# Editing a minibinder against a thioredoxin family protein

The target was a thioredoxin family protein from Sulfobacillus harzensis.

Target sequence: MPENFLAMPDVVLDFWAPWCRPCRALAPIVERWEQDGLVPVIRINVDQNPEAAGQFGVQGLPTLIHLRQGQEVGRATGQRPEPELKRALNLS

Starting binder sequence: GDFGFVRVLDALASLIRQGIEELREEKSPEDRREIRRSILRLLRAAFRFARVYEQRLEDDDGDDDDERREIAARFRRLFEELYREVVRAADR

Backbone model:
């Protein structure tokens, strides 16, 4: 599922894998953000997109990366409470 | 640039290590097979990126070619070691 991230004014990339148990805990939080319209989310399965994970320097899962106008403005790696995720991602 | 390839190779190594840890902890045979497949997919990408890095070195005639070749060789050896670790972990 390749998408043109540079064309999106605001997006969170959600890097995950089926084998990643902490990714499962994060999924409901990220899904709620999308359902509530807080921020668009693109889910990137690293099994199927290892090049994307590498190019963004994803060194652990889950990793969330907030892009604005194609520029990284925040990232969070690992399972964290939602307020900490929002701070690391620079979500207002 | 060289930072781009090294960053990708480092990220893939880190993700493969995380996958191996998940494989060691997983008890479901079906889930273990899925984790193993995922790790092997990441390893194939890692070897492919290391080969691309080597090919770029062959196209550049510079004074630091020996250092770049040594970096590429270290990554290949690292991924070979990780492959053997996957085989050992899956052999249960």

All structures and outcomes below were predicted by a structural model, and although plausible, none has been verified by measurement.

1. The first step made G19L and E22Q in the binder's first helix, where Gly19 grazed the target's Trp19 and Glu22 packed against it. The variant scored far below the starting design, which remained the incumbent, or best design so far. It could not be placed reliably on the target. Leucine may have been hard to fit among the side chains then surrounding it, although the two edits were not separated.

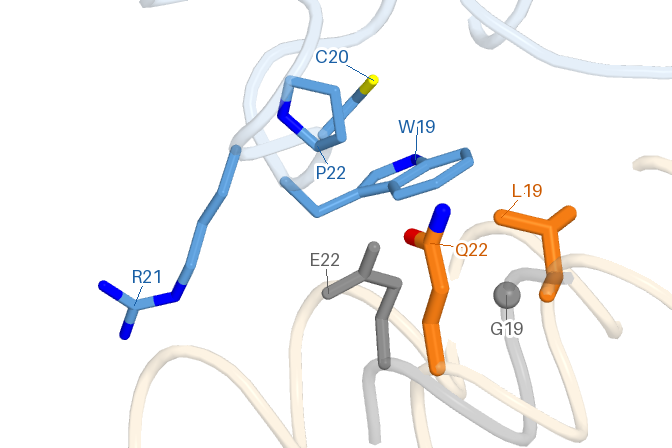
E22Q and G19L near target Trp19, Cys20, Arg21 and Pro22, with old side chains in gray, new ones in orange and target residues in blue. Dashes in these pictures mark polar contacts in a single prediction; the description keeps to bonds found in a majority of the models.

2. Next came R7G, S38H and A45T. Binder Arg7 hydrogen-bonded to the backbone of target Phe56 and lay against Gly57, close to the target's Arg75. In the binder's second helix, Ser38 hydrogen-bonded to target Trp19 and Asp47, and Ala45 rested on target Pro50. The result was a better predicted binder and became the incumbent. His38 packed against target Pro18 and Trp19, while Gly7 and Thr45 made only faint contact. Relief of repulsion between the arginines, or the new histidine packing, may have outweighed the lost hydrogen bonds.

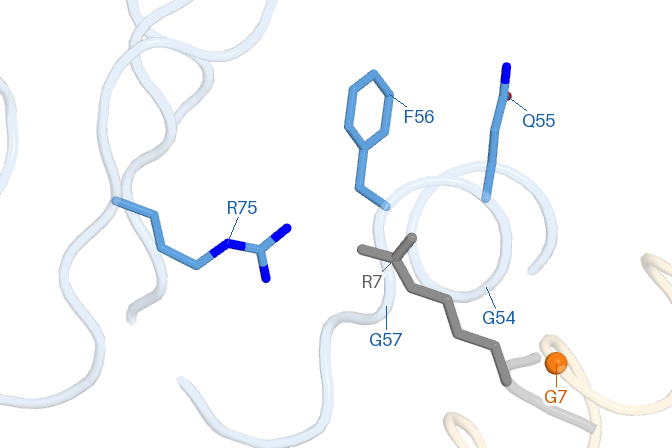
R7G beside target Gly54, Phe56, Gly57 and Arg75.

3. This step combined L15V, Q18F, E26D and F49L. Binder Leu15 sat among target Trp19, Val46, Gly60 and Leu61, and Gln18 hydrogen-bonded to the backbone of that Leu61. The binder's Glu26 formed a salt bridge with target Arg21, and its Phe49 covered target Pro50 and Glu51. Together the edits were expected to hurt badly, and no dependable binding mode emerged. Valine has less reach than leucine and phenylalanine cannot supply glutamine's hydrogen bond, so either could have contributed.

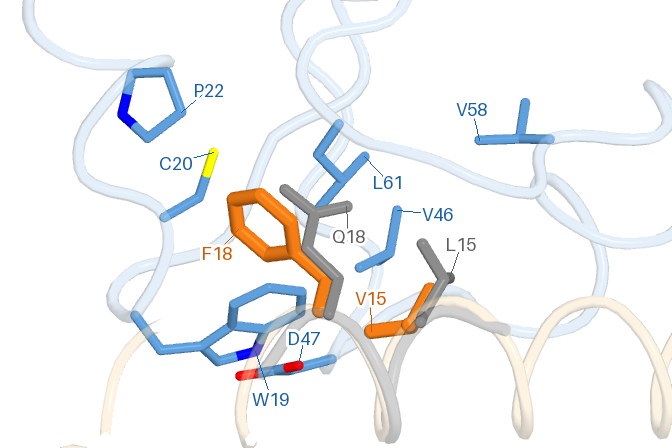
L15V and Q18F, overlaid on the earlier pose, near target Trp19, Val46 and Leu61.

4. V8T and D10Q altered the first helix, where Val8 packed against target Pro50 and Asp10 brushed target Gln59. The pair scored above the incumbent and was carried forward. Thr8 touched both Pro50 and Glu51 of the target, while Gln10 had no lasting contact. Threonine keeps valine's branched shape but carries a hydroxyl, which may suit a site bordered by glutamate. Removing the charge of Asp10 could also have mattered.

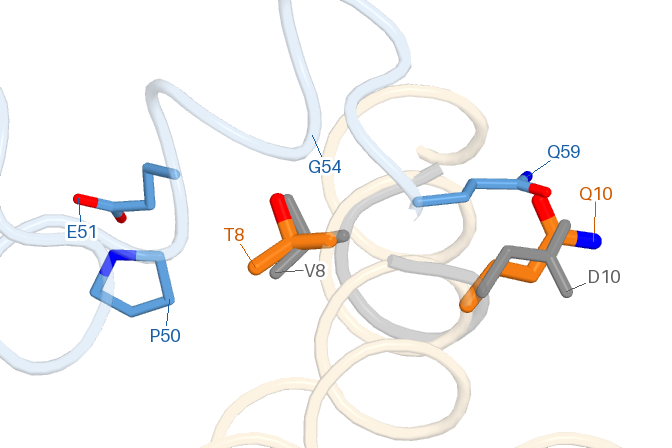
V8T and D10Q with target Pro50, Glu51, Gly54 and Gln59.

5. T8A, G19L and E25D were tried together. Binder Thr8 lay on target Pro50 and Glu51, while Gly19 and Glu25 only skimmed target Trp19 and Arg21, respectively. This was a far poorer predicted binder, with no trustworthy placement. Trimming the threonine may have cost packing, and leucine may again have fitted poorly among its neighbours.

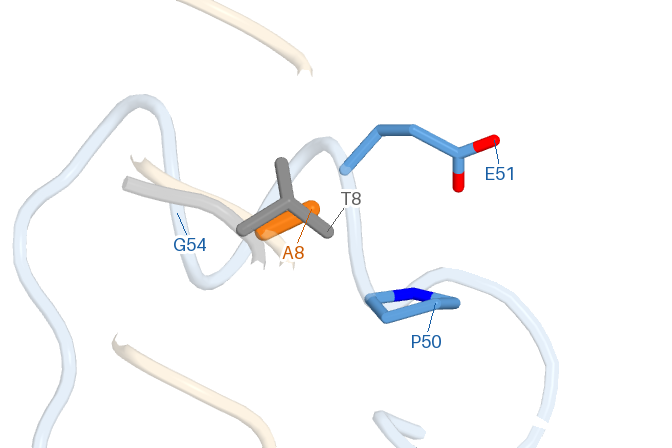
T8A next to target Pro50, Glu51 and Gly54.

6. The edits here were G19S, E22D and E26D. Binder Gly19 lay at the edge of target Trp19, Glu22 packed against that ring, and both Glu22 and Glu26 formed salt bridges with target Arg21. The variant scored far below the incumbent, and its position on the target was uncertain. Aspartate keeps glutamate's charge but is one methylene shorter, so the acids may have fallen short of the arginine.

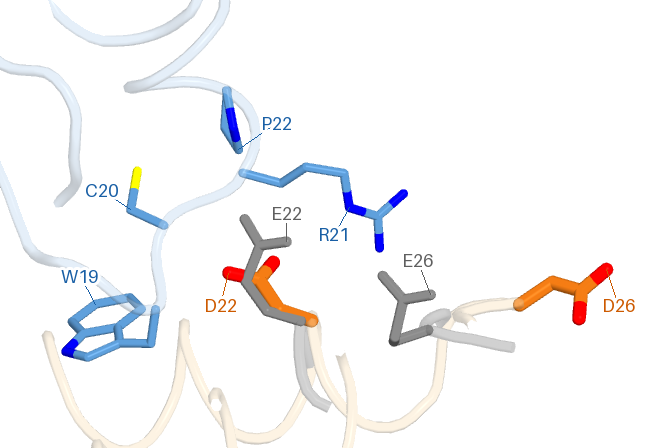
E22D and E26D, overlaid on the earlier pose, near target Trp19 and Arg21.

7. A11N accompanied E22M, E25Y and E26S. Binder Ala11 fitted against target Ala53, and the three glutamates lay around target Arg21, with Glu22 and Glu26 paired to its charge. The combination was expected to hurt severely and gave no credible complex. Stripping the acids from around the arginine was one plausible cause, and crowding by asparagine was another.

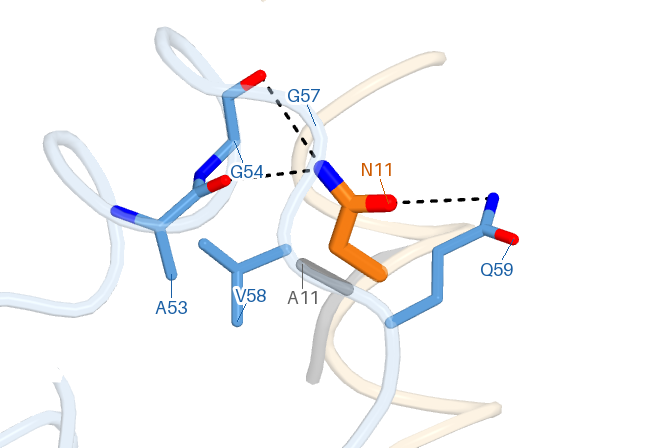
A11N among target Ala53, Gly54, Gly57 and Val58.

8. A11G, E22D and H38E followed. Binder Ala11 touched target Ala53, Glu22 engaged target Trp19 and Arg21, and His38 leaned on target Pro18 and Trp19. A much poorer predicted binder resulted, without a settled pose. Glycine removes a packing methyl and tends to loosen helices, while a glutamate at binder position 38 might have been repelled by target Asp47. The shortened acid at position 22 could have added to the loss.

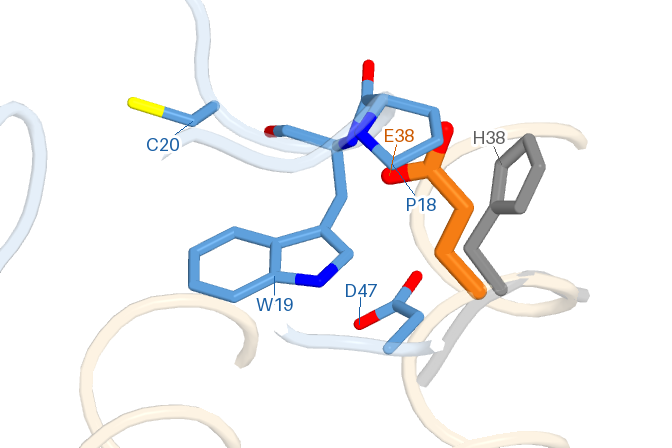
H38E, overlaid on the earlier pose, with target Pro18, Trp19 and Asp47.

9. This step made T8I, S14V and T45S. Binder Thr8 contacted target Pro50 and Glu51, Ser14 lay against target Gln59, and Thr45 just reached target Pro50. The design scored far below the incumbent. Ile8 kept only the Glu51 contact, Val14 stayed on Gln59, Ser45 lost touch with the target, and binder His38 gained a hydrogen bond to target Asp47. Reduced coverage of Pro50 may have contributed, but the contacts did not explain so large a drop.

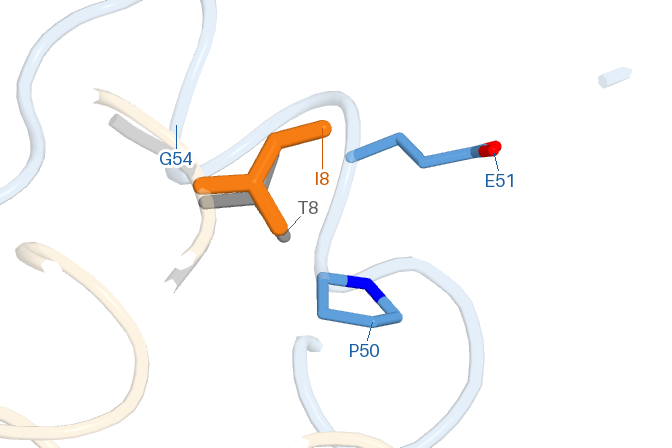
T8I facing target Pro50, Glu51 and Gly54.

10. L15A and E26Q changed the binder's leucine lodged among target Trp19, Val46, Gly60 and Leu61, and its loop glutamate paired with target Arg21. These edits were expected to hurt greatly, and the model found no reliable arrangement. Alanine probably left the hydrophobic patch underfilled, while neutral glutamine could not preserve the salt bridge.

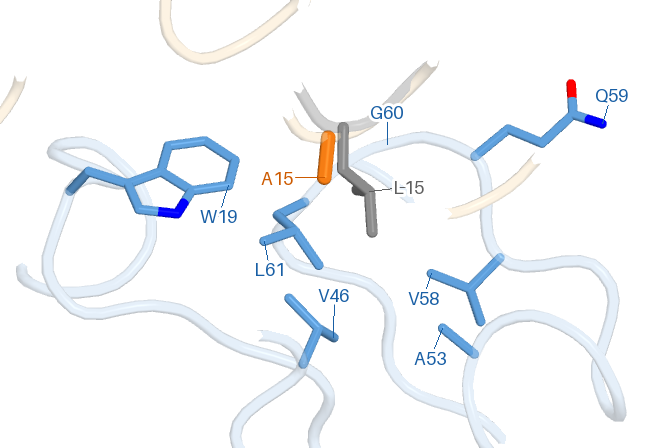
L15A, overlaid on the earlier pose, among target Trp19, Val46, Val58 and Leu61.

11. S14G, L15F, G19L and F49H came together. Binder Ser14 touched target Gln59, Leu15 occupied the hydrophobic patch, Gly19 grazed target Trp19, and Phe49 lay on target Glu51. The variant was a better predicted binder and replaced the incumbent. Phe15 kept the leucine's partners and added target Ala53, Val58 and Gln59. Leu19 packed against target Trp19, while Gly14 and His49 made only light contact. Elsewhere, binder Asp31 and Arg41 gained salt bridges to target Arg21 and Asp47, respectively, and binder Gln18, Glu22 and Ile35 stopped packing against the tryptophan. Fuller coverage of the patch probably helped, and the rearrangement may explain why G19L was tolerated here, unlike in steps 1 and 5.

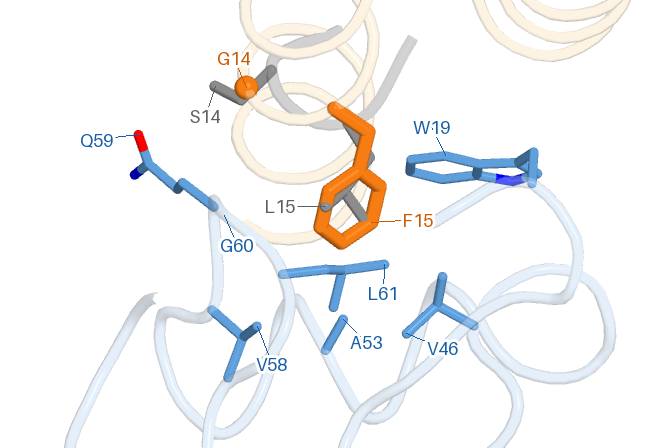
L15F and S14G with target Trp19, Val46, Ala53, Val58, Gln59 and Leu61.

12. Q10H and A11I replaced binder Gln10, which skimmed target Gln59, and Ala11, which sat against target Ala53. The pair scored far below the incumbent and yielded no convincing pose. Isoleucine may have been too bulky for this close approach. Asparagine and glycine had also appeared here in poorer variants, suggesting a preference for alanine, though none was tested alone.

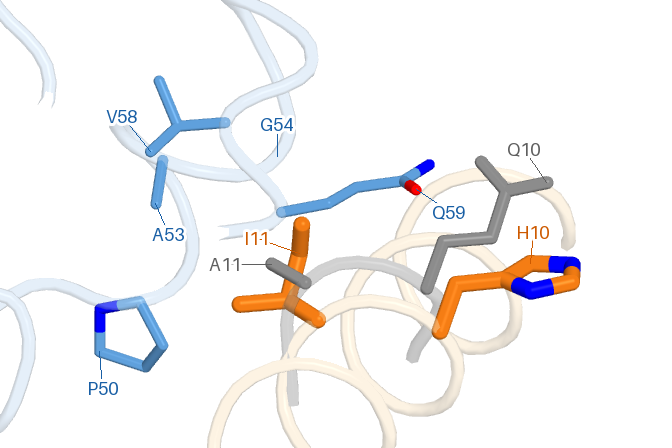
A11I and Q10H near target Ala53, Gly54, Val58 and Gln59.

13. E22Q was combined with L40R and E70R. Binder Glu22 by now only brushed target Arg21 and Pro22, and Leu40 and Glu70 had no stable target contact. Predicted binding was about the same, so the incumbent stayed. Gln22 hydrogen-bonded to the backbone of target Trp19 and binder Gln18 regained its packing on that residue, but neither new arginine engaged the target. The added contacts brought no evident net benefit.

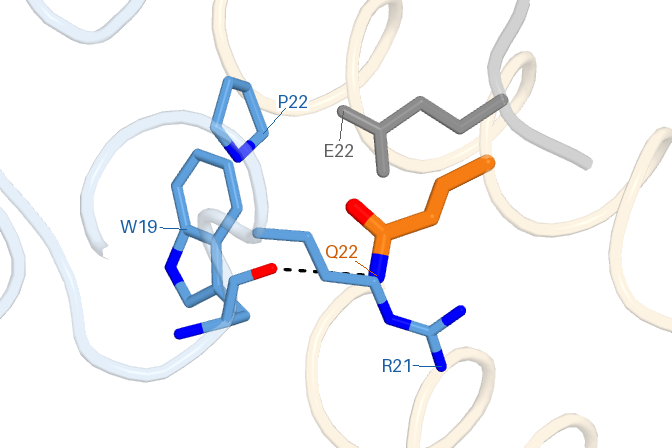
E22Q beside target Trp19, Arg21 and Pro22.

14. E22Q was then paired with K27R. Binder Glu22 lay loosely by target Arg21 and Pro22, and Lys27, in a loop, had no regular partner on the target. The variant scored about level with the incumbent and was not kept. Gln22 lightly touched target Trp19 and Arg21, and Arg27 stayed unengaged, suggesting that both positions were peripheral in this design.

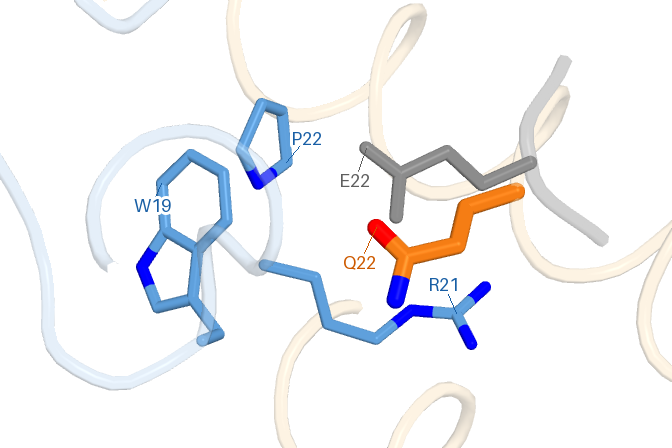
E22Q with target Trp19, Arg21 and Pro22.

15. The next edits were Q18N, I35F and L42F. Binder Gln18 packed against target Leu61 and hydrogen-bonded to its backbone, Ile35 grazed target Arg21, and Leu42 rested on target Trp19. The set was expected to hurt heavily, and the binder's placement became unreliable. The shorter amide may have missed the backbone, or the two phenyl rings may have crowded the area around the tryptophan.

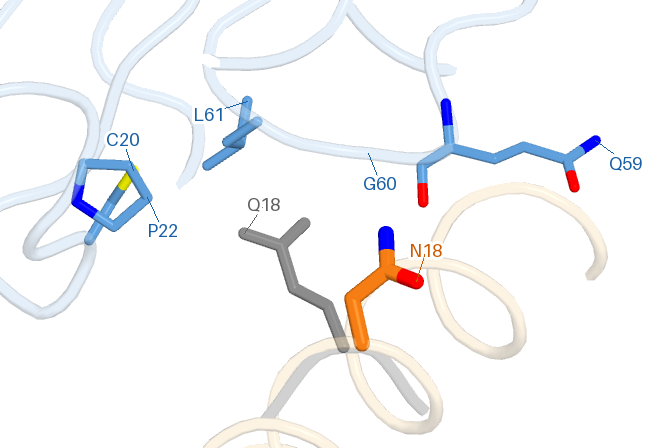
Q18N, overlaid on the earlier pose, near target Gln59, Gly60 and Leu61.

16. F15E, Q18T, L19K and E26T were made at once. Binder Phe15 filled the hydrophobic patch, while Gln18, Leu19 and Glu26 engaged target Leu61, Trp19 and Arg21, respectively. The outcome was a far poorer predicted binder with no well-defined complex. Burying charges against nonpolar surface is costly, and the threonines probably gave up a hydrogen bond and a salt bridge as well.

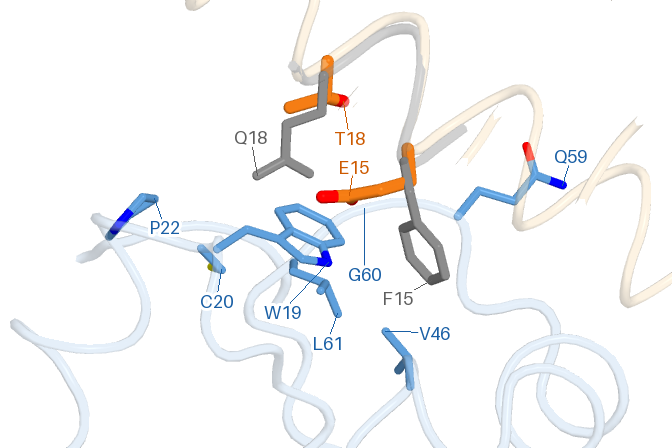
F15E and Q18T, overlaid on the earlier pose, with target Trp19, Val46 and Leu61.

17. V6I and S28D changed binder Val6 in the first helix and Ser28 in the loop, neither of which held a contact with the target. The edits were expected neither to help nor to hurt, and were dropped. The new side chains also stayed clear of the target, which likely explained the lack of effect.

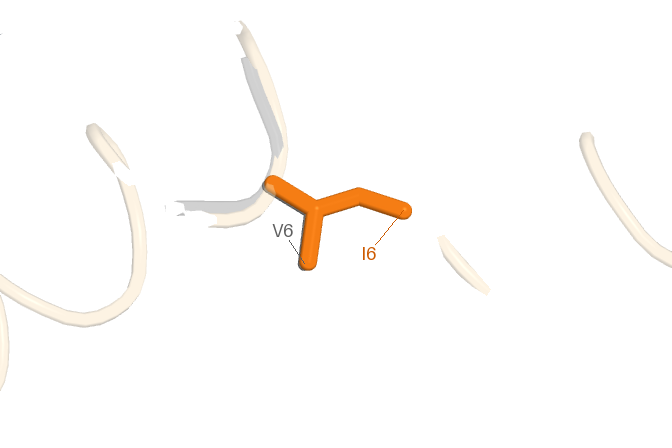
V6I, with no target residue near enough to be drawn.

18. E22Q returned alongside D64N. Binder Glu22 skirted target Arg21 and Pro22, while Asp64, in the third helix, had no steady partner on the target. The design scored roughly even with the incumbent, which was retained. Gln22 packed against target Arg21, and Asn64 remained out of contact. A charge at binder position 22 seemed dispensable, perhaps because binder Glu26 and Asp31 already paired with the arginine.

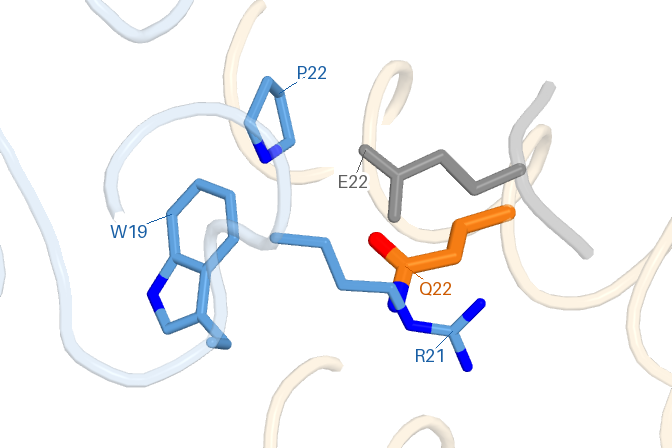
E22Q near target Trp19, Arg21 and Pro22.

19. G7A, F15L, K27E and D31E were introduced together. Binder Gly7 grazed target Gly54, Phe15 spanned the hydrophobic patch, Lys27 was unengaged, and Asp31 formed a salt bridge with target Arg21. This variant was a poorer predicted binder and was set aside. Ala7 packed against Gly54, Glu31 kept the salt bridge, and Glu27 found no partner. Leu15 made a backbone-to-backbone hydrogen bond with target Gln59 but lacked the ring's packing on target Ala53, Val58 and Gln59. That loss was the likeliest cause, in agreement with step 11, although neither step isolated it.

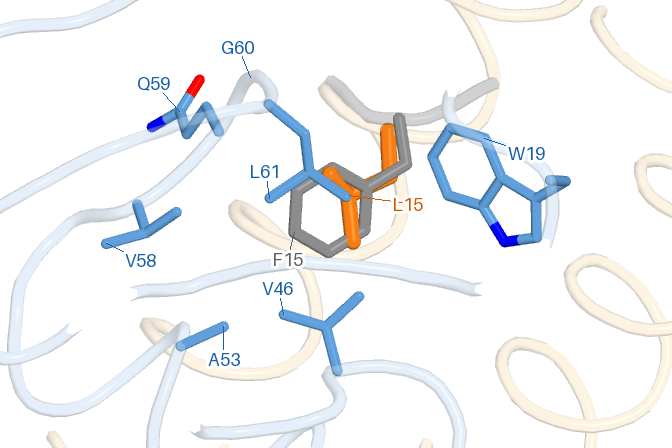
F15L among target Trp19, Val46, Ala53, Val58, Gln59 and Leu61.

The best design overall came from step 11 and carried R7G, V8T, D10Q, S14G, L15F, G19L, S38H, A45T and F49H. It was a far better predicted binder than the starting design, and its interface was modelled with confidence.

Final binder sequence: GDFGFVGTLQALAGFIRQLIEELREEKSPEDRREIRRHILRLLRTAFRHARVYEQRLEDDDGDDDDERREIAARFRRLFEELYREVVRAADR

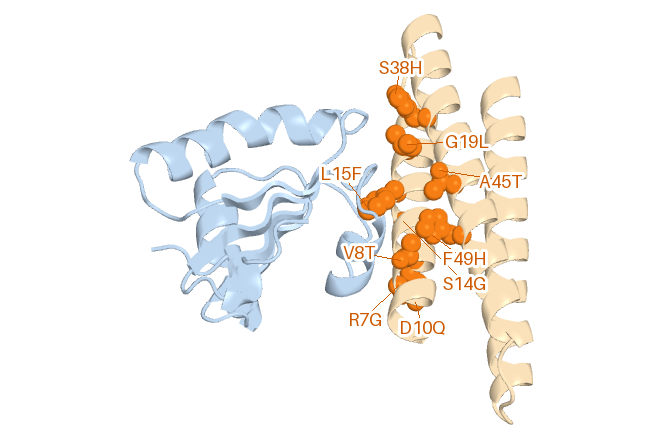
The final complex, with the target in pale blue, the binder in pale orange and side chains that differ from the start as orange spheres.

The predictions favored a large hydrophobic side chain at binder position 15, with phenylalanine reaching across target Trp19, Val46, Ala53 and Val58 through Leu61. Around it, binder Leu19, His38 and Leu42 supplied aliphatic and ring surfaces for the target's tryptophan, though Leu19 was accepted only when it arrived with Phe15 and its companion edits. Small residues suited the target helix bearing Pro50 and Ala53, with threonine at binder position 8 and alanine at 11, supported by the unedited Leu12. The favored polar contacts were binder Gln18 to the backbone of target Leu61, acids at binder positions 26 and 31 to target Arg21, and binder Arg41 to target Asp47.

Because edits always came in groups, the preferences at single positions remain inferences. Within that limit, the predictions favored avoiding a smaller or charged residue at binder position 15, any of the tested replacements for Ala11 or Gln18, and a shortened or neutral side chain in place of Glu26.